# Minibinder design against a Chloroflexota thioredoxin-like protein

The target is a thioredoxin-like fold domain-containing protein from Chloroflexota.

Target sequence: MKRSQSGFEQRRVYRRLRMLQIKVFGTTPPCANCKRAEVQAQKAADQFPGQVEVVKLDALGAEAEQFGLVTTPLVVVDEKVIGAGKVVPAERLISIIEKYIGAV

Starting binder: MKEMYEFFKKMLKKYPNNATLYQMAKYRIDMGEDGESSIDDVLKVMERLEPIFEKEAKKNGLEEELKKFYELMEKAKEKKANQ

Co-folded model of the target and the binder:
């Protein structure tokens, strides 16, 4: 995964035009903590209607490869790992998302 | 399903440098021990892992491990059928 340090100002302007994604990587069918992580992610996304969406992905899938060995649930916001192998509370996700969206 | 969980834990220890075997073992282990996931969900995960394990086992000559994998799947199917 390439960090978005280069071209930082251009990417901020560009991102105002697209939805921010909370990616939750899990098992299929989802493990118990995977289910809990999805619920928390949706609760967080609900605080930013039209701006944030939850994307459910499989830990054995192609998109997980960039993160190496994955412990589920793996919770990712805008390509940054927020939590691995644990349930990230909605309050934590909201705080992180506010920094991304409210960055001025 | 304790026996199945322990099989994958052993797999992690035995093949730490095979990324495919390691990741598939972690995938099952993350479903938890007995009672954390339904037998239905565990079987669906095992069915998802089966083709991956078959390919990797053939490549690496893991006939005994593959035989045990199939035995564990059959035990799980029997458990489901009795519920």
């Amino acid at each position: 995964m390439k960090r978005s340090q280069s071209g930082f100002e251009q990417r901020r302007v560009y991102r105002r035009l697209r939805m921010l994604q909370i990616k939750v990587f899990g098992t299929t069918p989802p493990c118990a903590n995977c289910k809990r992580a999805e619920v928390q992610a949706q609760k967080a996304a609900d605080q930013f209607p039209g701006q944030v969406e939850v994307v459910k992905l499989d830990a054995l899938g192609a998109e997980a490869e960039q993160f190496g060995l994955v412990t589920t649930p793996l919770v990712v916001v805008d390509e940054k790992v927020i939590g691995a192998g644990k349930v990230v509370p909605a309050e934590r996700l909201i705080s992180i998302i506010e920094k991304y969206i409210g960055a001025v | 399903m304790k026996e199945m969980y322990e099989f994958f834990k052993k797999m992690l220890k035995k093949y730490p440098n095979n990324a495919t075997l390691y990741q598939m073992a972690k995938y099952r282990i993350d479903m938890g021990e007995d009672g954390e996931s339904s037998i239905d969900d565990v079987l669906k995960v095992m069915e998802r892992l089966e083709p991956i394990f078959e390919k990797e086992a053939k490549k690496n000559g893991l006939e005994e491990e593959l035989k045990k994998f199939y035995e564990l799947m059959e035990k799980a199917k029997e458990k489901k059928a009795n519920q």

All structures and changes in binding described here are computed predictions, not laboratory measurements.

## 1. Positions 23 and 27

The first candidate changes the binder's glutamine 23 to asparagine and tyrosine 27 to phenylalanine, both in helix 2. Predicted affinity is far lower, with no reliable placement on the target. In the starting design, Gln23 hydrogen-bonds to the backbone of target Val70. Tyr27 lies against target Thr27, Asp58, Ala59 and Leu60, and hydrogen-bonds to Asp58 and the Thr28 backbone. Either the shorter amide or the missing hydroxyl could be responsible.

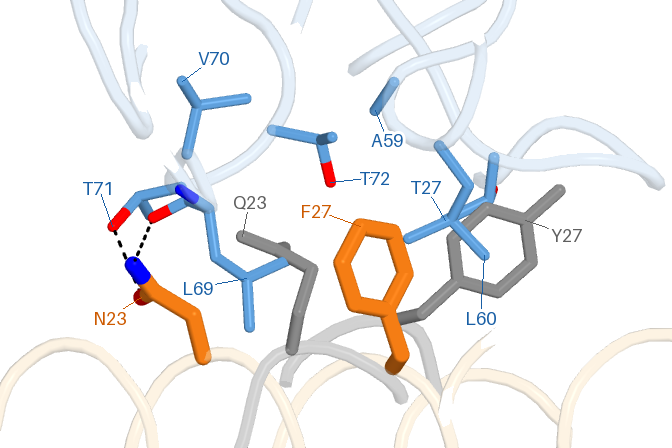
Glutamine 23 to asparagine and tyrosine 27 to phenylalanine near target Thr27, Leu60 and Val70, with old side chains gray, new ones orange and target residues blue. Only one of the repeated predictions is pictured each time, with dashes for its possible hydrogen bonds; some don't hold up in repeat predictions, and the text doesn't count them.

## 2. Position 22

Changing tyrosine 22 to glutamine in helix 2 gives higher predicted affinity, and this candidate becomes the current lead. The tyrosine rests on target Leu69, which the glutamine only grazes. Binder Lys26 now meets Leu69, while binder Met31 loosens from target Thr27 and Cys31. Removing the ring may let the helix settle differently against the Leu69 loop.

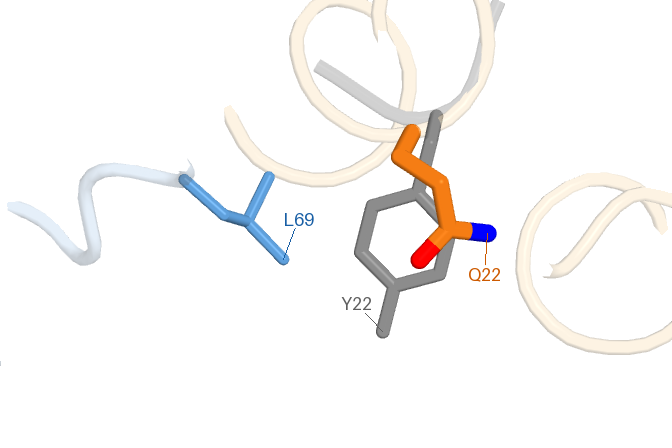
Tyrosine 22 to glutamine, beside target Leu69.

## 3. Position 49

With leucine 49 to methionine in helix 3, predicted affinity is essentially unchanged, so the current lead stays. Both hydrophobic side chains only brush target Leu60, suggesting a peripheral position. A new contact between binder Ile52 and Leu60 brings no evident benefit.

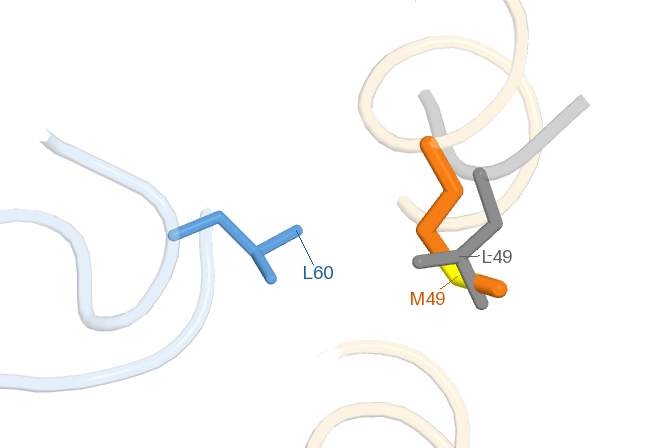
Leucine 49 to methionine, beside target Leu60.

## 4. Positions 30 and 41

This candidate combines aspartate 30 to leucine in helix 2 with aspartate 41 to phenylalanine in helix 3. Predicted affinity is much lower, and the binder's position becomes uncertain. In the current lead, Asp30 touches target Thr71 and hydrogen-bonds to the side chain and backbone of Thr72, while Asp41 rests against target Pro29. Leucine's side chain cannot make those bonds, though the phenylalanine may also contribute.

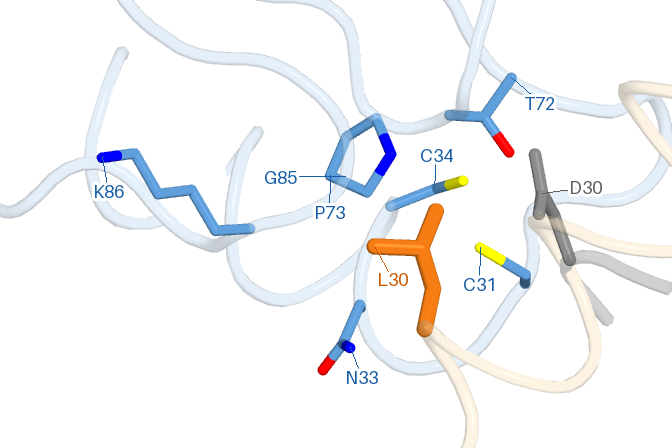
Aspartate 30 to leucine, overlaid on the earlier design's pose near target Cys31, Asn33 and Thr72.

## 5. Position 27

Tyrosine 27 to leucine leaves predicted affinity far lower. Leucine still contacts target Thr27, Ala59 and Leu60 and adds Thr72, but the hydrogen bonds to Asp58 and Thr28 disappear. Binder Leu49 gains contact with Leu60, and binder Asp30 loses its bond to the Thr72 backbone. Hydrophobic contact alone appears insufficient at this site.

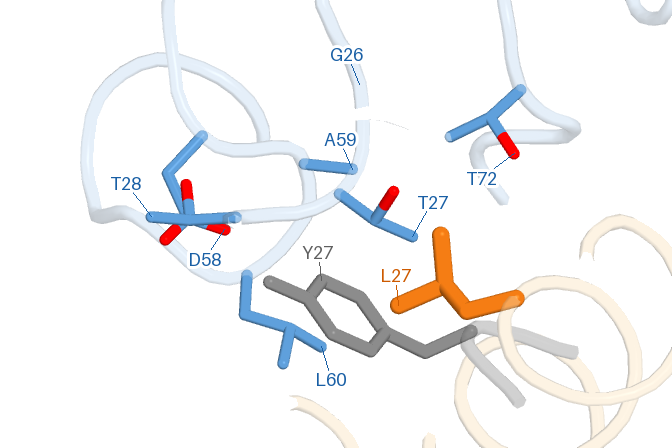
Tyrosine 27 to leucine, among target Thr27, Thr28, Asp58 and Leu60.

## 6. Position 48

Predicted affinity is about the same after changing arginine 48 to isoleucine in helix 3, and the current lead is kept. Arginine forms a salt bridge with target Asp58 and lies against Leu60, whereas isoleucine leans on Thr28. That contact may offset the lost charge pair.

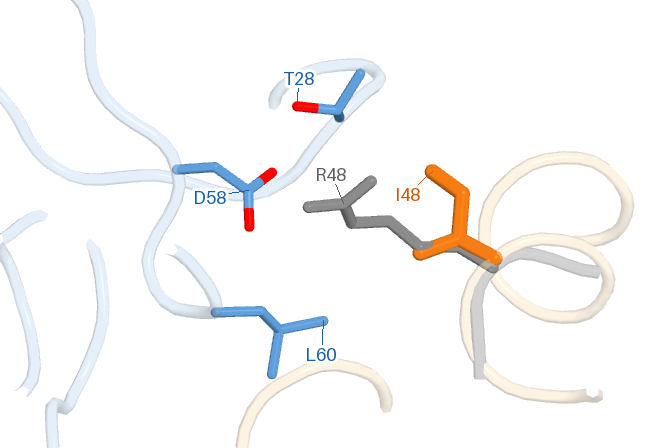
Arginine 48 to isoleucine, near target Thr28, Asp58 and Leu60.

## 7. Positions 31 and 49

Methionine 31 to tryptophan in helix 2, together with leucine 49 to isoleucine, leaves predicted affinity level, and neither is adopted. Where methionine skims target Thr27 and Cys31, tryptophan sits against both and hydrogen-bonds to the Pro29 backbone. Ile49 remains at the fringe of target Leu60. Binder Lys26 gains target Val70, and binder Asp34 reaches target Cys31 and the Asn33 backbone. The richer interface does not translate into a predicted gain.

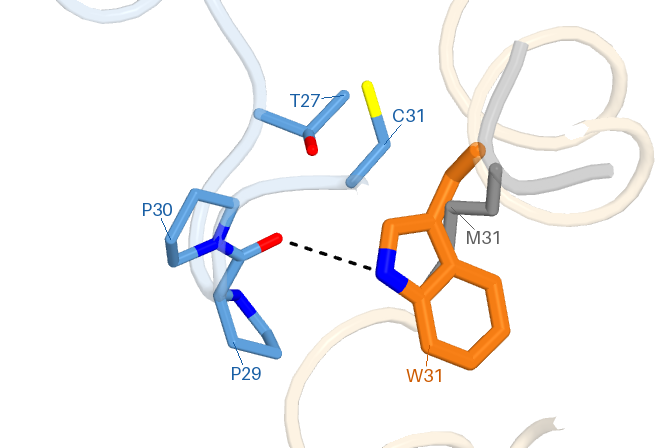
Methionine 31 to tryptophan, near target Thr27, Pro29 and Cys31.

## 8. Position 26

For lysine 26 to phenylalanine in helix 2, predicted affinity is sharply lower. The ring keeps lysine's contacts with target Leu69 and Thr71 but cannot hydrogen-bond to Thr71. Binder Asp30 also loses its bond to the target's Thr72 backbone. A rigid, nonpolar ring seems poorly suited to this partly polar loop.

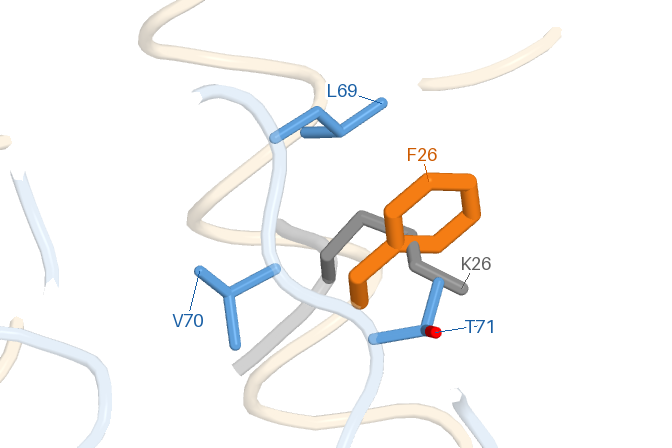
Lysine 26 to phenylalanine, beside target Leu69, Val70 and Thr71.

## 9. Position 30

Changing aspartate 30 to glutamine results in much lower predicted affinity. Glutamine touches target Thr72 and keeps the bond to its backbone, but gives up the bond to its side chain and the contact with Thr71. The longer residue may be badly placed to engage the threonine hydroxyl.

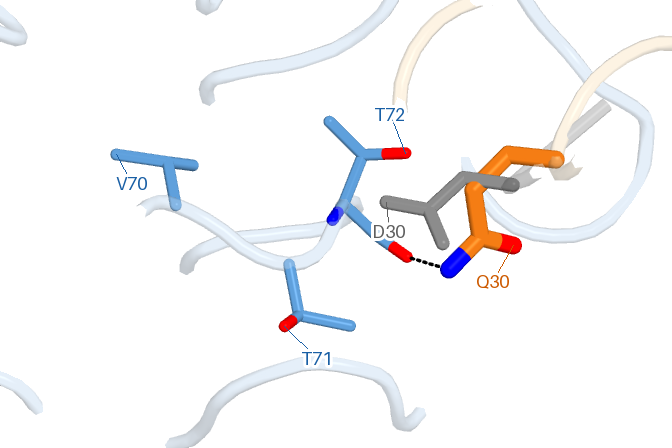
Aspartate 30 to glutamine, beside target Thr71 and Thr72.

## 10. Position 48

With arginine 48 to methionine, predicted affinity is far lower. The salt bridge to target Asp58 is lost and contact with Leu60 becomes marginal, although binder Gln22 moves onto target Leu69. Since isoleucine is tolerated, charge loss alone is an unlikely explanation. Methionine may suffer because it gains no substitute contact with target Thr28.

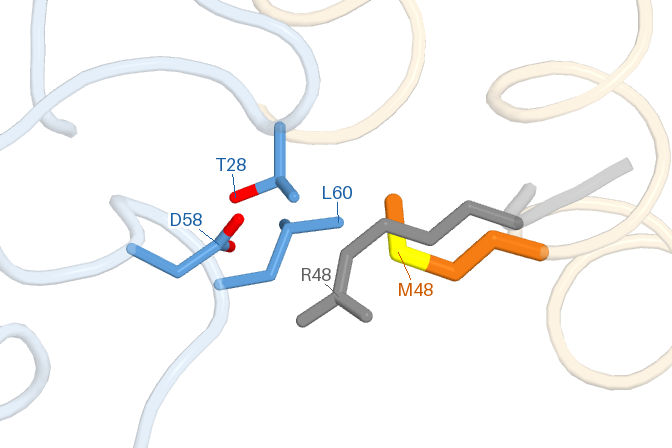
Arginine 48 to methionine, near target Thr28, Asp58 and Leu60.

## 11. Positions 23 and 27

Pairing glutamine 23 to aspartate with tyrosine 27 to phenylalanine makes predicted affinity much lower, and no dependable complex emerges. In the current lead, Gln23 nestles among target Leu60, Leu69 and Val70 and bonds to the Val70 backbone. A short, charged residue probably fits poorly among these hydrophobic neighbors. Phenylalanine again removes the binder's Tyr27 hydroxyl, so the effects cannot be separated.

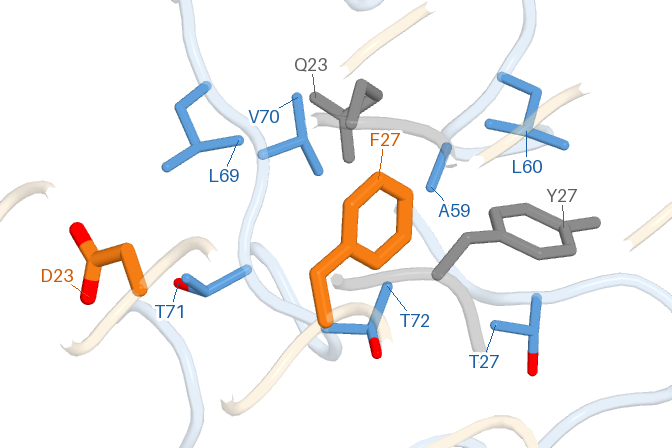
Glutamine 23 to aspartate and tyrosine 27 to phenylalanine, near target Thr27, Leu60, Leu69 and Val70.

## 12. Position 45

Valine 45 to leucine in helix 3 yields far lower predicted affinity. Valine lightly touches target Thr28 and Pro29, while leucine just reaches Leu60, and binder Met31 gains contact with Pro29. These small shifts do not explain so large a loss.

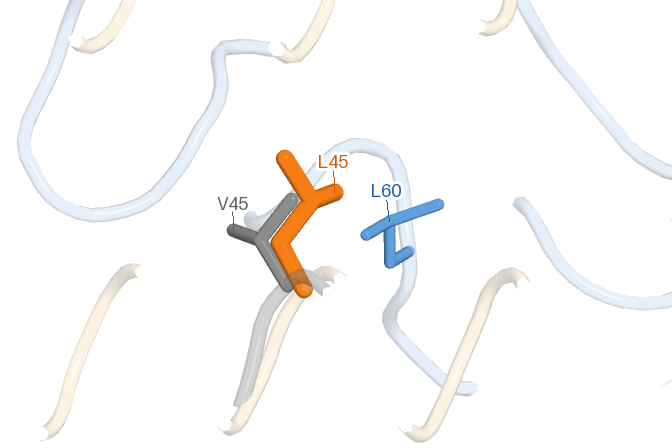
Valine 45 to leucine near target Leu60, with the old binder overlaid on the new pose.

## 13. Positions 27 and 48

The changes here are tyrosine 27 to lysine and arginine 48 to lysine. Predicted affinity is far lower, and the binder has no well-defined position. Both original residues engage target Asp58, by a hydrogen bond and a salt bridge respectively. Lysine offers a complementary charge but neither the ring nor arginine's broad hydrogen-bonding group, and either loss could matter.

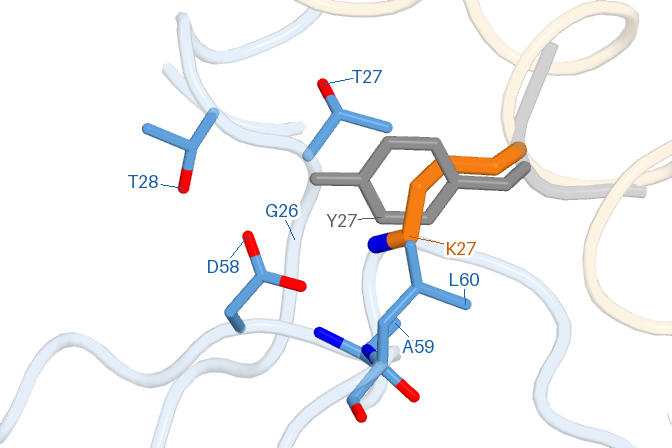
Tyrosine 27 to lysine, overlaid on the earlier design's pose near target Thr27, Thr28, Asp58 and Leu60.

## 14. Position 26

After changing lysine 26 to aspartate, predicted affinity is again much lower. Aspartate touches target Thr71 but neither hydrogen-bonds to it nor reaches Leu69. Together with the phenylalanine result, this suggests a preference for a long, flexible side chain with a polar tip.

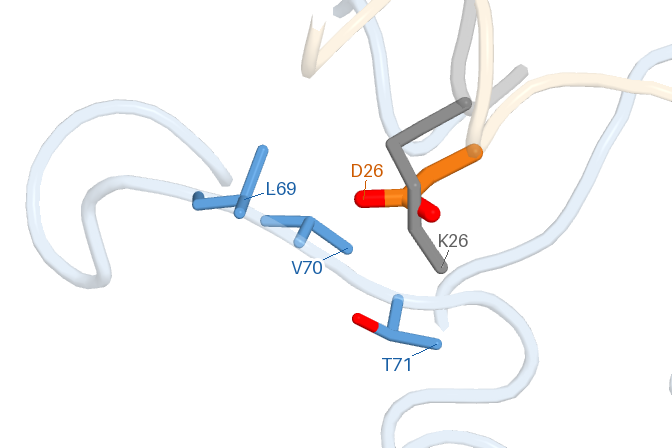
Lysine 26 to aspartate, beside target Leu69, Val70 and Thr71.

## 15. Positions 30 and 34

This candidate changes aspartate 30 to serine and, in the loop after helix 2, aspartate 34 to glycine. Predicted affinity is higher, making it the current lead. Serine keeps the hydrogen bond to the side chain of target Thr72, while dropping the backbone bond and the Thr71 contact. Asp34 has no stable partner, but the glycine's backbone bonds to Arg36 in a target helix. Binder Gln22 settles onto target Leu69, and binder Met31 regains target Thr27 and Cys31. Smaller residues may allow a closer approach, though neither change can be credited alone.

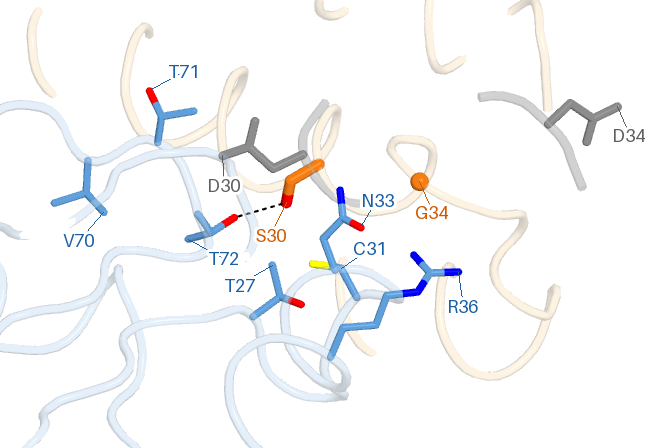
Aspartate 30 to serine and aspartate 34 to glycine, near target Cys31, Arg36 and Thr72.

## 16. Positions 22 and 48

Predicted affinity is lower with glutamine 22 to valine plus arginine 48 to phenylalanine, so the current lead stands. Valine preserves contact with target Leu69. Phenylalanine keeps target Leu60 but loses Thr28 and the Asp58 salt bridge. Binder Gln23 trades its close contact with target Val70 for Leu60, and binder Lys26 touches and bonds to target Thr71. Losing both Thr28 and Asp58 would fit the methionine result, but the valine may share responsibility.

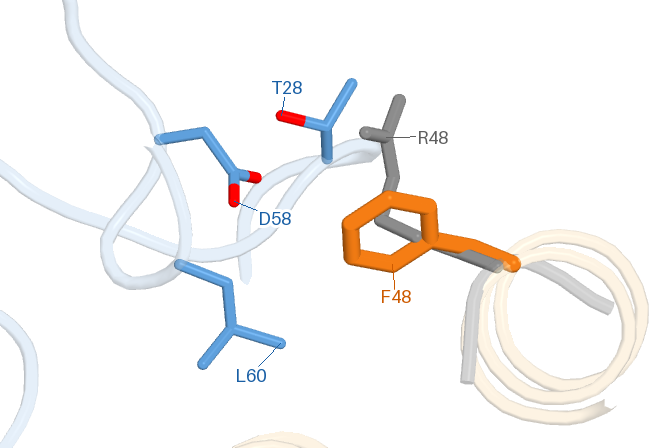
Arginine 48 to phenylalanine, near target Thr28, Asp58 and Leu60.

## 17. Position 31

Methionine 31 to tyrosine gives far lower predicted affinity. Tyrosine retains methionine's contacts with target Thr27 and Cys31 and adds Pro30, so the contacts offer no clear reason. Bulk alone is a doubtful cause, given that tryptophan is tolerated in an earlier paired change.

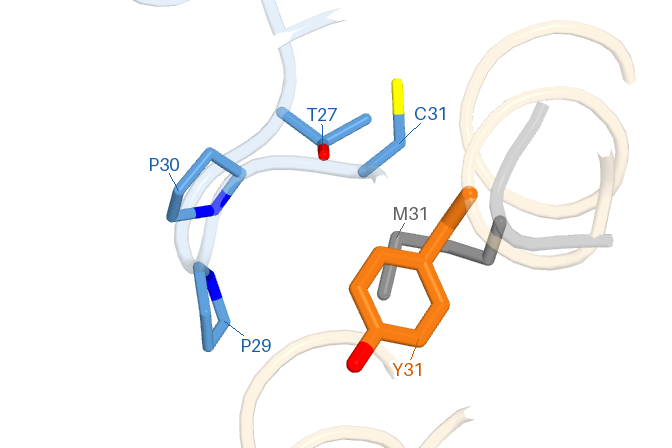
Methionine 31 to tyrosine, near target Thr27, Pro30 and Cys31.

## The final design

Candidate 15 is the best overall, carrying tyrosine 22 to glutamine, aspartate 30 to serine and aspartate 34 to glycine. Its predicted affinity is far higher than the starting binder's, and its interface is modelled with confidence.

Final binder: MKEMYEFFKKMLKKYPNNATLQQMAKYRISMGEGGESSIDDVLKVMERLEPIFEKEAKKNGLEEELKKFYELMEKAKEKKANQ

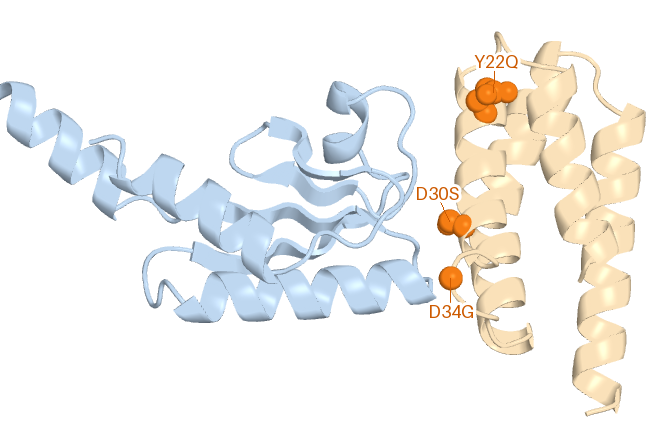
The final complex, with the target pale blue, the binder pale orange and side chains that differ from the start as orange spheres.

## What this target wants from a binder

The predictions favor an interface centered on binder Tyr27, whose ring meets the target's Thr27 and Leu60 loops while it hydrogen-bonds to Thr28 and Asp58. Along the target's Leu69 to Thr72 loop, they favor long polar residues in binder Gln22, Gln23 and Lys26, then a short hydrogen-bonding residue at 30. Serine there does best, paired with Gly34, whose backbone reaches target Arg36.

Binder Met31 covers target Thr27 and Cys31, and binder Asp41 and Lys44 rest against target Pro29. Binder position 48 appears to need either arginine's salt bridge to Asp58 or contact with Thr28, as isoleucine provides. Position 49 accepts similar hydrophobic residues.

The predictions argue against replacing binder Tyr27, and against phenylalanine or aspartate at 26, glutamine at 30, tyrosine at 31, leucine at 45 and methionine at 48. Shortening Gln23 is also suspect, though it is only tried alongside another change.